Q: The target is a bacterial VRR-NUC domain-containing protein: MNRETVLQNKIIVALCERGCYAVNHTVGDFFTKYGGRVSVGMPGDADIWGHRPDGMAFYLEVKMPGKEPRRDQYQFLEAMRNTGAIAGWCTTIPEALNIVFGGNE

The starting design is a 71-residue minibinder: MSEELREQIDDTKIFLKIAKLRVKNSGAISEQVRGDRRKKAMMDFKQPPDKELIKELEAALAKLEAEAAAQ

Predicted structure:
Amino acid sequence: MNRETVLQNKIIVALCERGCYAVNHTVGDFFTKYGGRVSVGMPGDADIWGHRPDGMAFYLEVKMPGKEPRRDQYQFLEAMRNTGAIAGWCTTIPEALNIVFGGNE
Amino acid sequence: MSEELREQIDDTKIFLKIAKLRVKNSGAISEQVRGDRRKKAMMDFKQPPDKELIKELEAALAKLEAEAAAQ
Repeated sequence: MNRETVLQNKIIVALCERGCYAVNHTVGDFFTKYGGRVSVGMPGDADIWGHRPDGMAFYLEVKMPGKEPRRDQYQFLEAMRNTGAIAGWCTTIPEALNIVFGGNE
Repeated sequence: MSEELREQIDDTKIFLKIAKLRVKNSGAISEQVRGDRRKKAMMDFKQPPDKELIKELEAALAKLEAEAAAQ
């Protein structure tokens, strides 16, 4: 796996350890016995999507340190926030946890 | 063992951990999101079931570890 995908999977582990259900768009082709992968969602979707134990949806864009989301990725995140979901971008596990859990609750 | 084989083993372990955690969490959370059409569509998009994925990942890990031991 490349470094960004490793970070995505570590964030998913941390979220799931706290009771979330979370997936990314990639599982890898070595699961091909079932053709099994977590497939790409809607175009322009965040890297990670899921929900907290209370049912609140979240969307996270993951970037390597020093990189920022593109304009269309920012627009997607804002659109999801406007529907009432949690949405943000992060470069570290603590940032991801703060976005998902660090708001109201 | 080669660096590529080690990486494949480490990656498989991460996917196995994720699948096991999702199985642990999925029952209660699935009930909470059942009425949300967007969340339901995204849940239906996921295949195969995590329990089946665990069995395949365990088999893949065993094969990779056997290959590493044979090196």

How does it sit on the target?

A: Every structure and binding outcome here is a computed prediction, not a measurement. The binder's first helix supplies most of the interface. Its I18 and L21 lie along the target helix bearing I12, V13 and C16, its N25 hydrogen-bonds to the target backbone, and its R22, S26 and I29 gather around target Y21. The second helix adds contacts such as binder L57 against target F31.

Q: Does the candidate with N25W and E52Q bind better or worse than the start?

A: Worse, by prediction. Binder N25 hydrogen-bonds to the backbone of target C16 and C20, which bulky tryptophan probably cannot reproduce, while binder E52 has no steady partner. The candidate has no reliable pose to confirm this, and the start remains the running best.

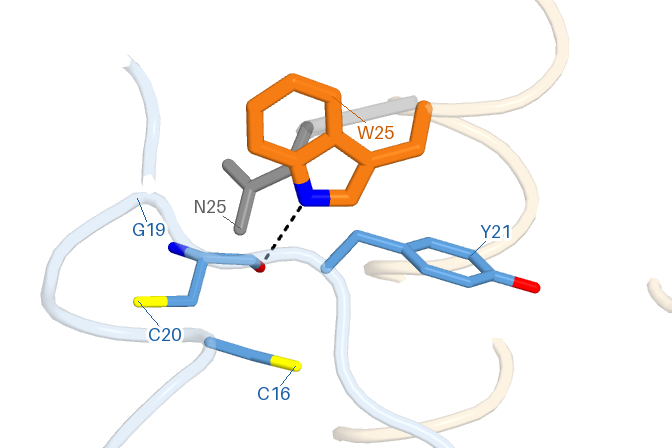
N25W beside target C16, G19, C20 and Y21, with the old side chain gray, the new one orange and target residues blue. Throughout, dashed lines are the polar contacts of just the one model drawn; the text follows the consensus of the predictions, so the two can differ.

Q: Which way does binding move with R22T and N25E?

A: Downward, in the prediction, so neither is kept. Binder R22 rests on target Y21 and V23 and bonds to the A22 backbone. Threonine may fall short, and glutamate lacks asparagine's hydrogen-bond donor, but their placement is uncertain.

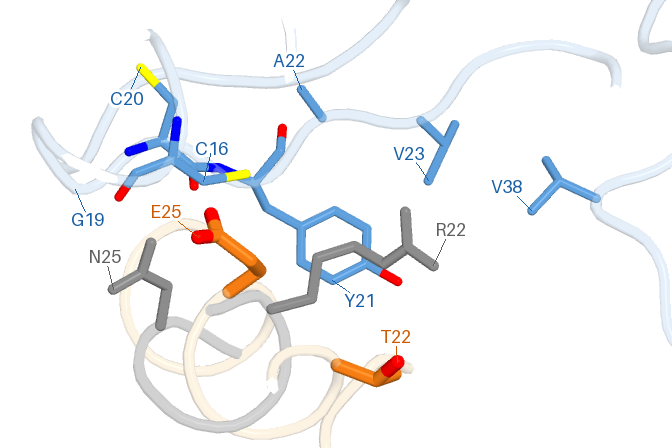
R22T and N25E laid onto the earlier pose, near target C16, G19, C20, Y21, A22 and V23.

Q: How would you characterise binding with F45V and D50V?

A: Predicted binding is impaired, and both are dropped. In the binder's second helix, F45 has no steady contact and D50 only grazes target Y21. These contacts don't explain the loss, and no dependable pose emerges, though valine's low helix propensity could matter.

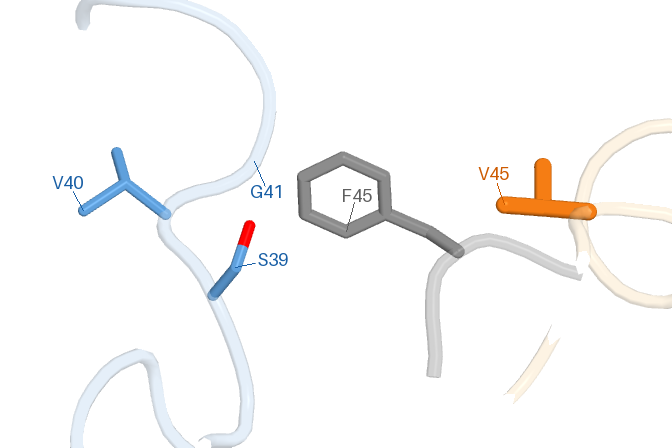
F45V laid onto the earlier pose, near target S39, V40 and G41.

Q: With D11L and E56W, is the complex more or less stable?

A: Less stable, as modelled, so the start stays. Leucine cannot make binder D11's hydrogen bond to the target M1 backbone, while binder E56 has no regular contact to lose. With the pose unresolved, either edit could be responsible.

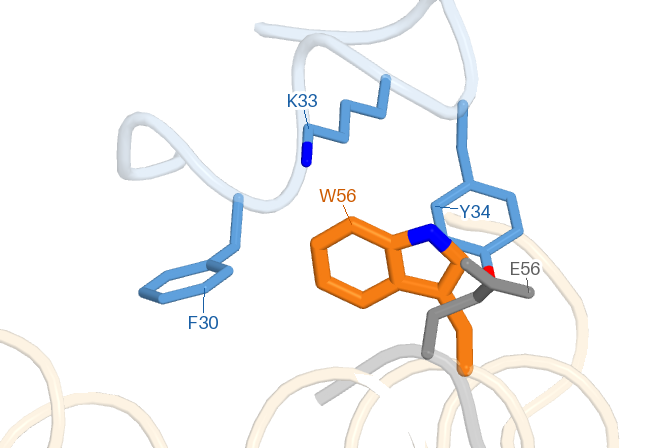
E56W near target F30, K33 and Y34.

Q: Are N25L and M43Y bad news for binding?

A: Yes, predicted binding suffers, and both are discarded. Leucine is near asparagine's size but lacks its amide, hinting that binder position 25 needs hydrogen bonding. Binder M43 only brushes target W49 and H51, and neither replacement can be placed confidently.

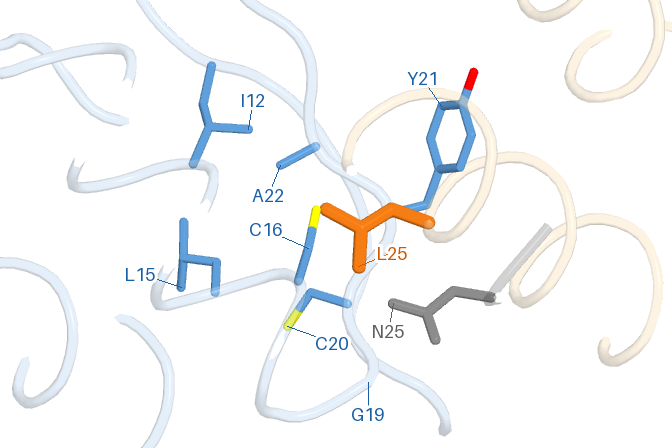
N25L laid onto the earlier pose, near target C16, G19, C20 and Y21.

Q: Do R22M and L53I make a stronger or weaker binder?

A: Neither: predicted binding is comparable, so the start stays. Binder M22 gives up arginine's bond to the target A22 backbone but lies against target C16, Y21, A22, V23 and F31. The pose shifts, and binder I53 meets target Y34. Wider nonpolar contact may offset the lost bond.

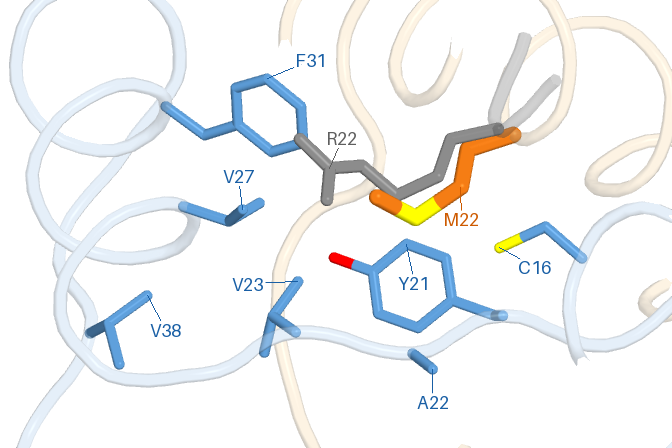
R22M among target C16, Y21, A22, V23 and F31.

Q: Do N25Y and I29Y leave binding better or worse than the running best?

A: Worse, by prediction, and neither is kept. Binder I29 fits against target C20, Y21 and H51, one helical turn from binder N25. Two large rings may crowd this stretch, although no trustworthy pose shows it.

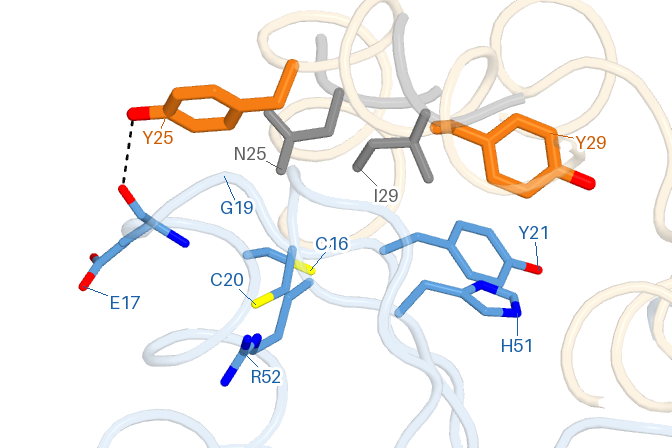
N25Y and I29Y near target C16, C20, Y21 and H51.

Q: In which direction do D11F and F15I take binding?

A: Downward, as computed, so both are dropped. Binder D11 bonds to the target M1 backbone, and binder F15 leans on target M1 and F30. Losing that bond or that ring could hurt, but the new arrangement is unclear.

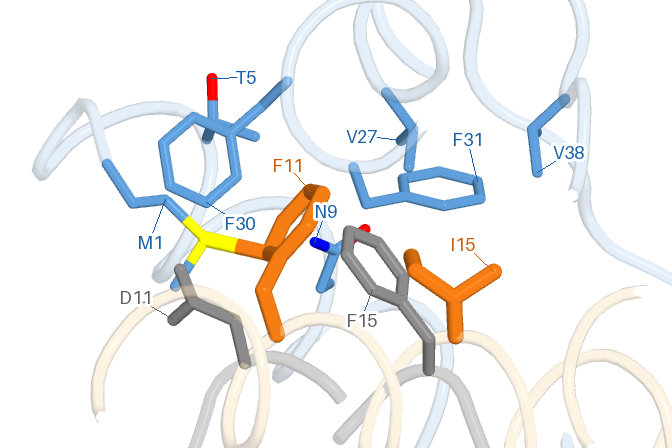
D11F and F15I near target M1, N9, V27 and F30.

Q: What is the binding outcome of R22K and Q32R?

A: Predicted binding is impaired, and the start stays. Lysine keeps binder R22's charge with less reach, while arginine replaces binder Q32, which bonds to the target P53 backbone and touches D54. Without a settled pose, the cause remains open.

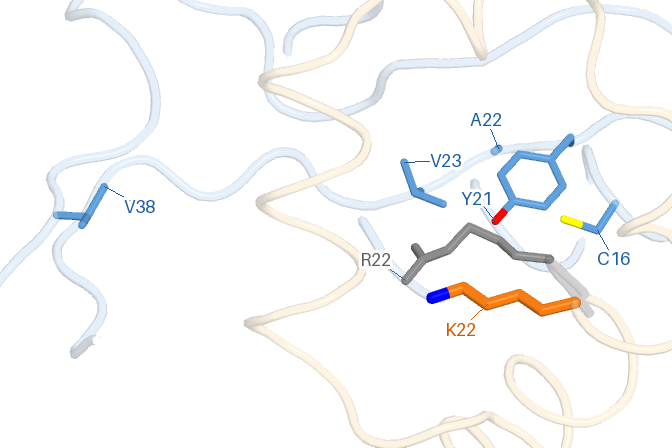
R22K near target C16, Y21, A22 and V23.

Q: Would I14T and I29L make the complex more or less stable?

A: About equally stable, as modelled, so neither is adopted. Binder I14 only skims target M1 and N9, and leucine keeps binder position 29 aliphatic. That may explain the tolerance, though this candidate's pose is uncertain.

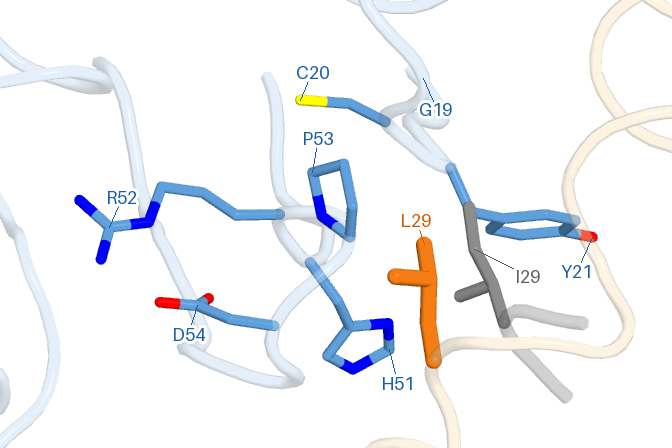
I29L near target C20, Y21, H51 and P53.

Q: Are I14L and P49E bad news for binding?

A: No, predicted binding rises greatly, and this becomes the running best. Binder L14 settles against target N9, which isoleucine hardly reaches, and binder E49 forms a salt bridge with target R37, where proline has no steady contact. The pose shifts, bringing the second helix's M43, K46 and D50 against target H51, W49 and Y21, respectively, while some first-helix contacts disappear. Fuller use of both helices may explain the gain, but neither edit is isolated.

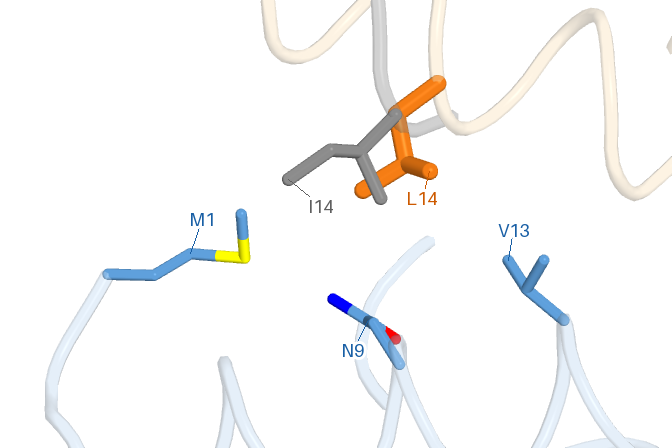
I14L beside target M1, N9 and V13.

Q: On that design, do I29H and M43S give a stronger or weaker binder?

A: Far weaker, by prediction, so both are dropped. Binder H29 hydrogen-bonds to target H51 but loses isoleucine's contact with target P53. Binder S43 loses methionine's hold on target H51, and the pose shifts. A new polar bond apparently cannot replace nonpolar packing here.

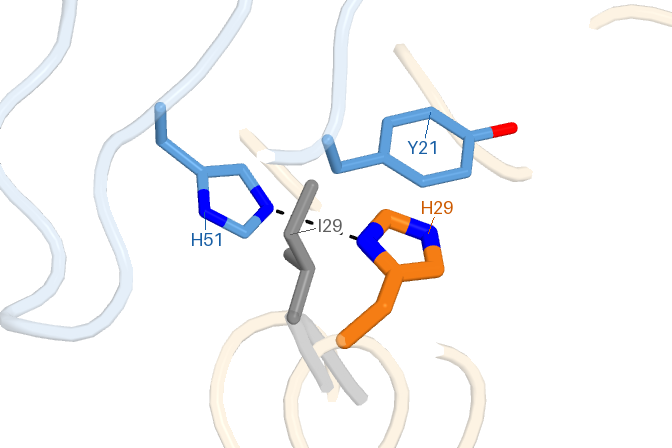
I29H beside target Y21 and H51, with the old binder laid onto the new pose.

Q: Do Q8M and K17Y leave binding better or worse than the running best?

A: Better, by prediction, and both carry forward. Binder M8 rests against target Y34, replacing glutamine's hydrogen bond. Binder Y17 trades lysine's salt bridge with target E17 for a hydrogen bond and packing against the same residue. Either may help by burying more surface.

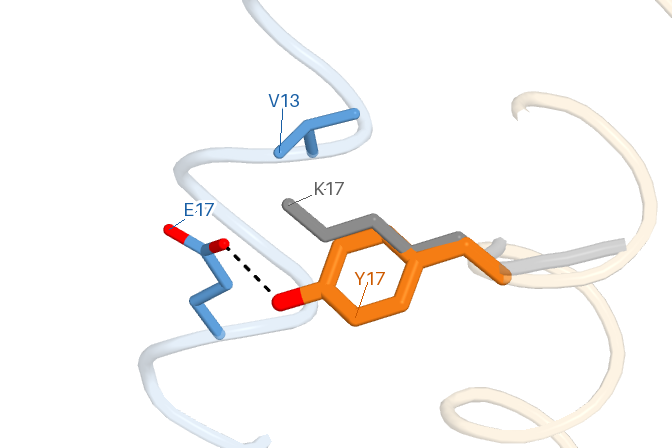
K17Y beside target V13 and E17.

Q: Which way does binding go with K46R and E49A?

A: Neither way, as computed, so the running best stands. Binder R46 lies against target Y21 and W49 just as lysine does. Binder E49, now linked to target R37 by a backbone hydrogen bond, loses that contact as alanine, suggesting the link is dispensable.

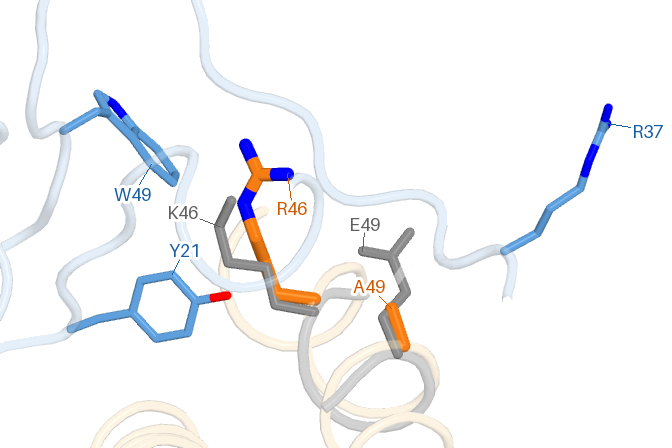
K46R and E49A near target Y21, R37 and W49.

Q: How would you characterise binding with N25S and V33N?

A: Predicted binding is impaired, and neither is kept. Binder S25 bonds to the backbone of target G19 and C20 but loses C16, perhaps because serine is too short. Binder N33 gains a bond to the target P53 backbone, where valine only grazes target D54 and G55, yet the pair still loses ground.

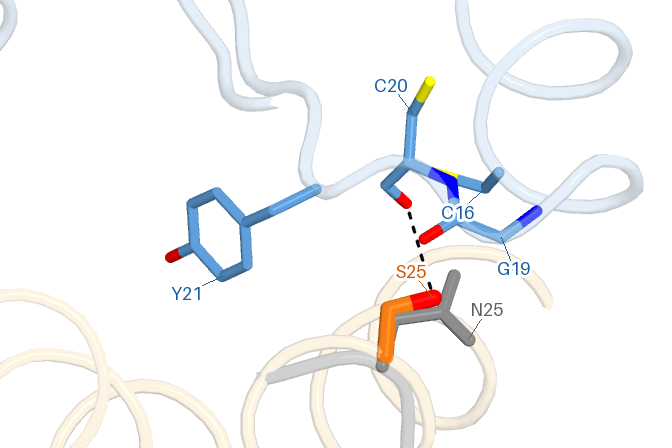
N25S beside target C16, G19, C20 and Y21.

Q: With I18L and L21M, is the complex more or less stable?

A: About equally stable in the model, so neither is adopted. Binder position 18 still covers target I12 and V13, and position 21 still covers target C16 and E17. This target helix seems to accept similar nonpolar side chains.

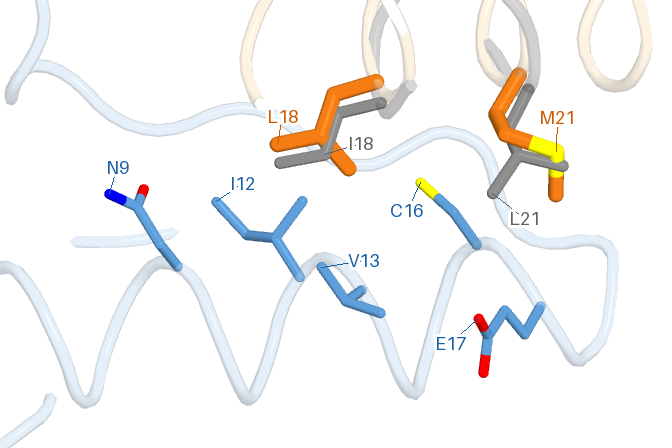
I18L and L21M against target I12, V13, C16 and E17.

Q: Are S26A and P48A bad news for binding?

A: No, predicted binding rises, and both join the running best. Binder A26 touches target Y21 as serine does, and binder position 48 has no steady contact either way. Elsewhere, binder K39 gains a bond to the target G55 backbone and binder M42 meets target H51. Alanine favors helices, so the benefit may be indirect.

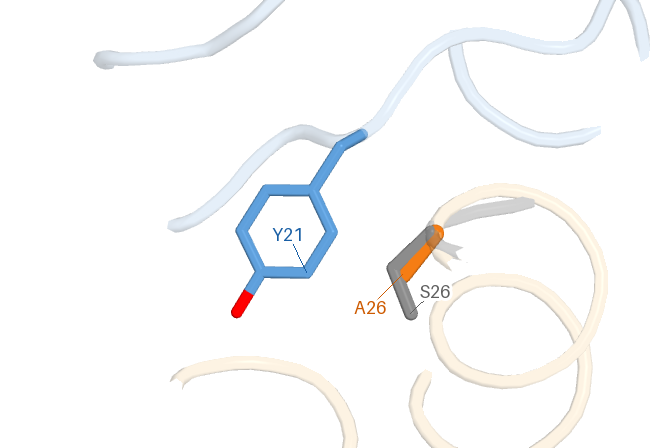
S26A beside target Y21.

Q: Do the reversions M8Q and A26S make a stronger or weaker binder?

A: Neither: predicted binding is comparable, so M8 and A26 stay. Binder Q8 lets go of target Y34, and binder S26 only brushes target Y21. This hints that K17Y and P48A matter more in their respective pairs, though neither is tried alone.

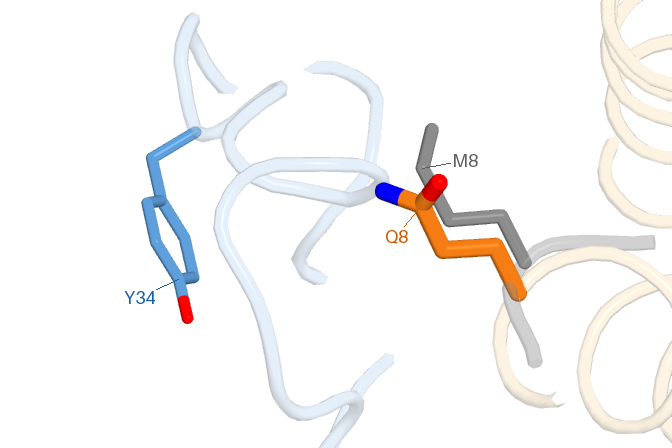
M8Q beside target Y34.

Q: Do K39A and M43D leave binding better or worse than the running best?

A: Far worse, by prediction, and both are dropped. Binder A39 loses lysine's bond to the target G55 backbone. Binder D43 scarcely reaches target H51, whereas methionine covers both Y21 and H51. A short, charged side chain probably suits those rings poorly, though either edit could drive the loss.

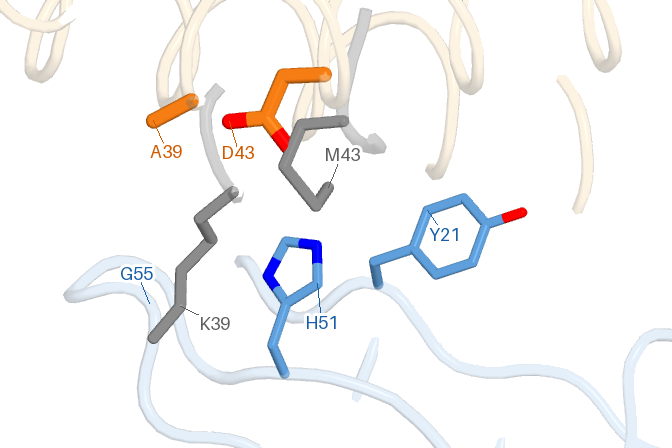
M43D and K39A near target Y21, H51 and G55.

Q: Which design is best overall?

A: The one carrying Q8M, I14L, K17Y, S26A, P48A and P49E, predicted to bind far better than the start and with a confidently modelled interface: MSEELREMIDDTKLFLYIAKLRVKNAGAISEQVRGDRRKKAMMDFKQAEDKELIKELEAALAKLEAEAAAQ

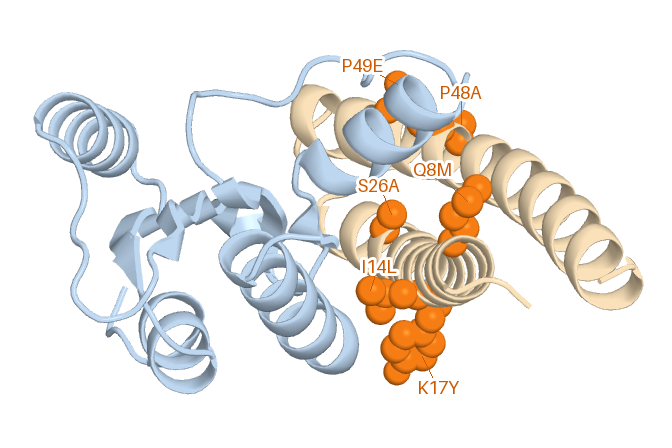
The final complex, with the target pale blue, the binder pale orange and side chains that differ from the start as orange spheres.

Q: What does this target want from a binder?

A: Since the edits come in pairs, preferences at single positions are inferences. Along the binder's first helix, the predictions favor nonpolar side chains at 14, 18 and 21 against the target helix from N9 to E17, with tyrosine at binder 17 bonding to target E17. They favor asparagine at binder 25 for the target C16 and C20 backbone, a small residue at 26 against target Y21, and an aliphatic one at 29 against target H51 and P53.

On the second helix, they favor lysine at 39 reaching the target G55 backbone, methionine at 43 across target Y21 and H51, and possibly freedom from proline at 48 and 49. They argue against replacing binder N25, since every candidate doing so fares worse, and against short polar or charged residues at binder 43, which feature in both of the largest predicted losses.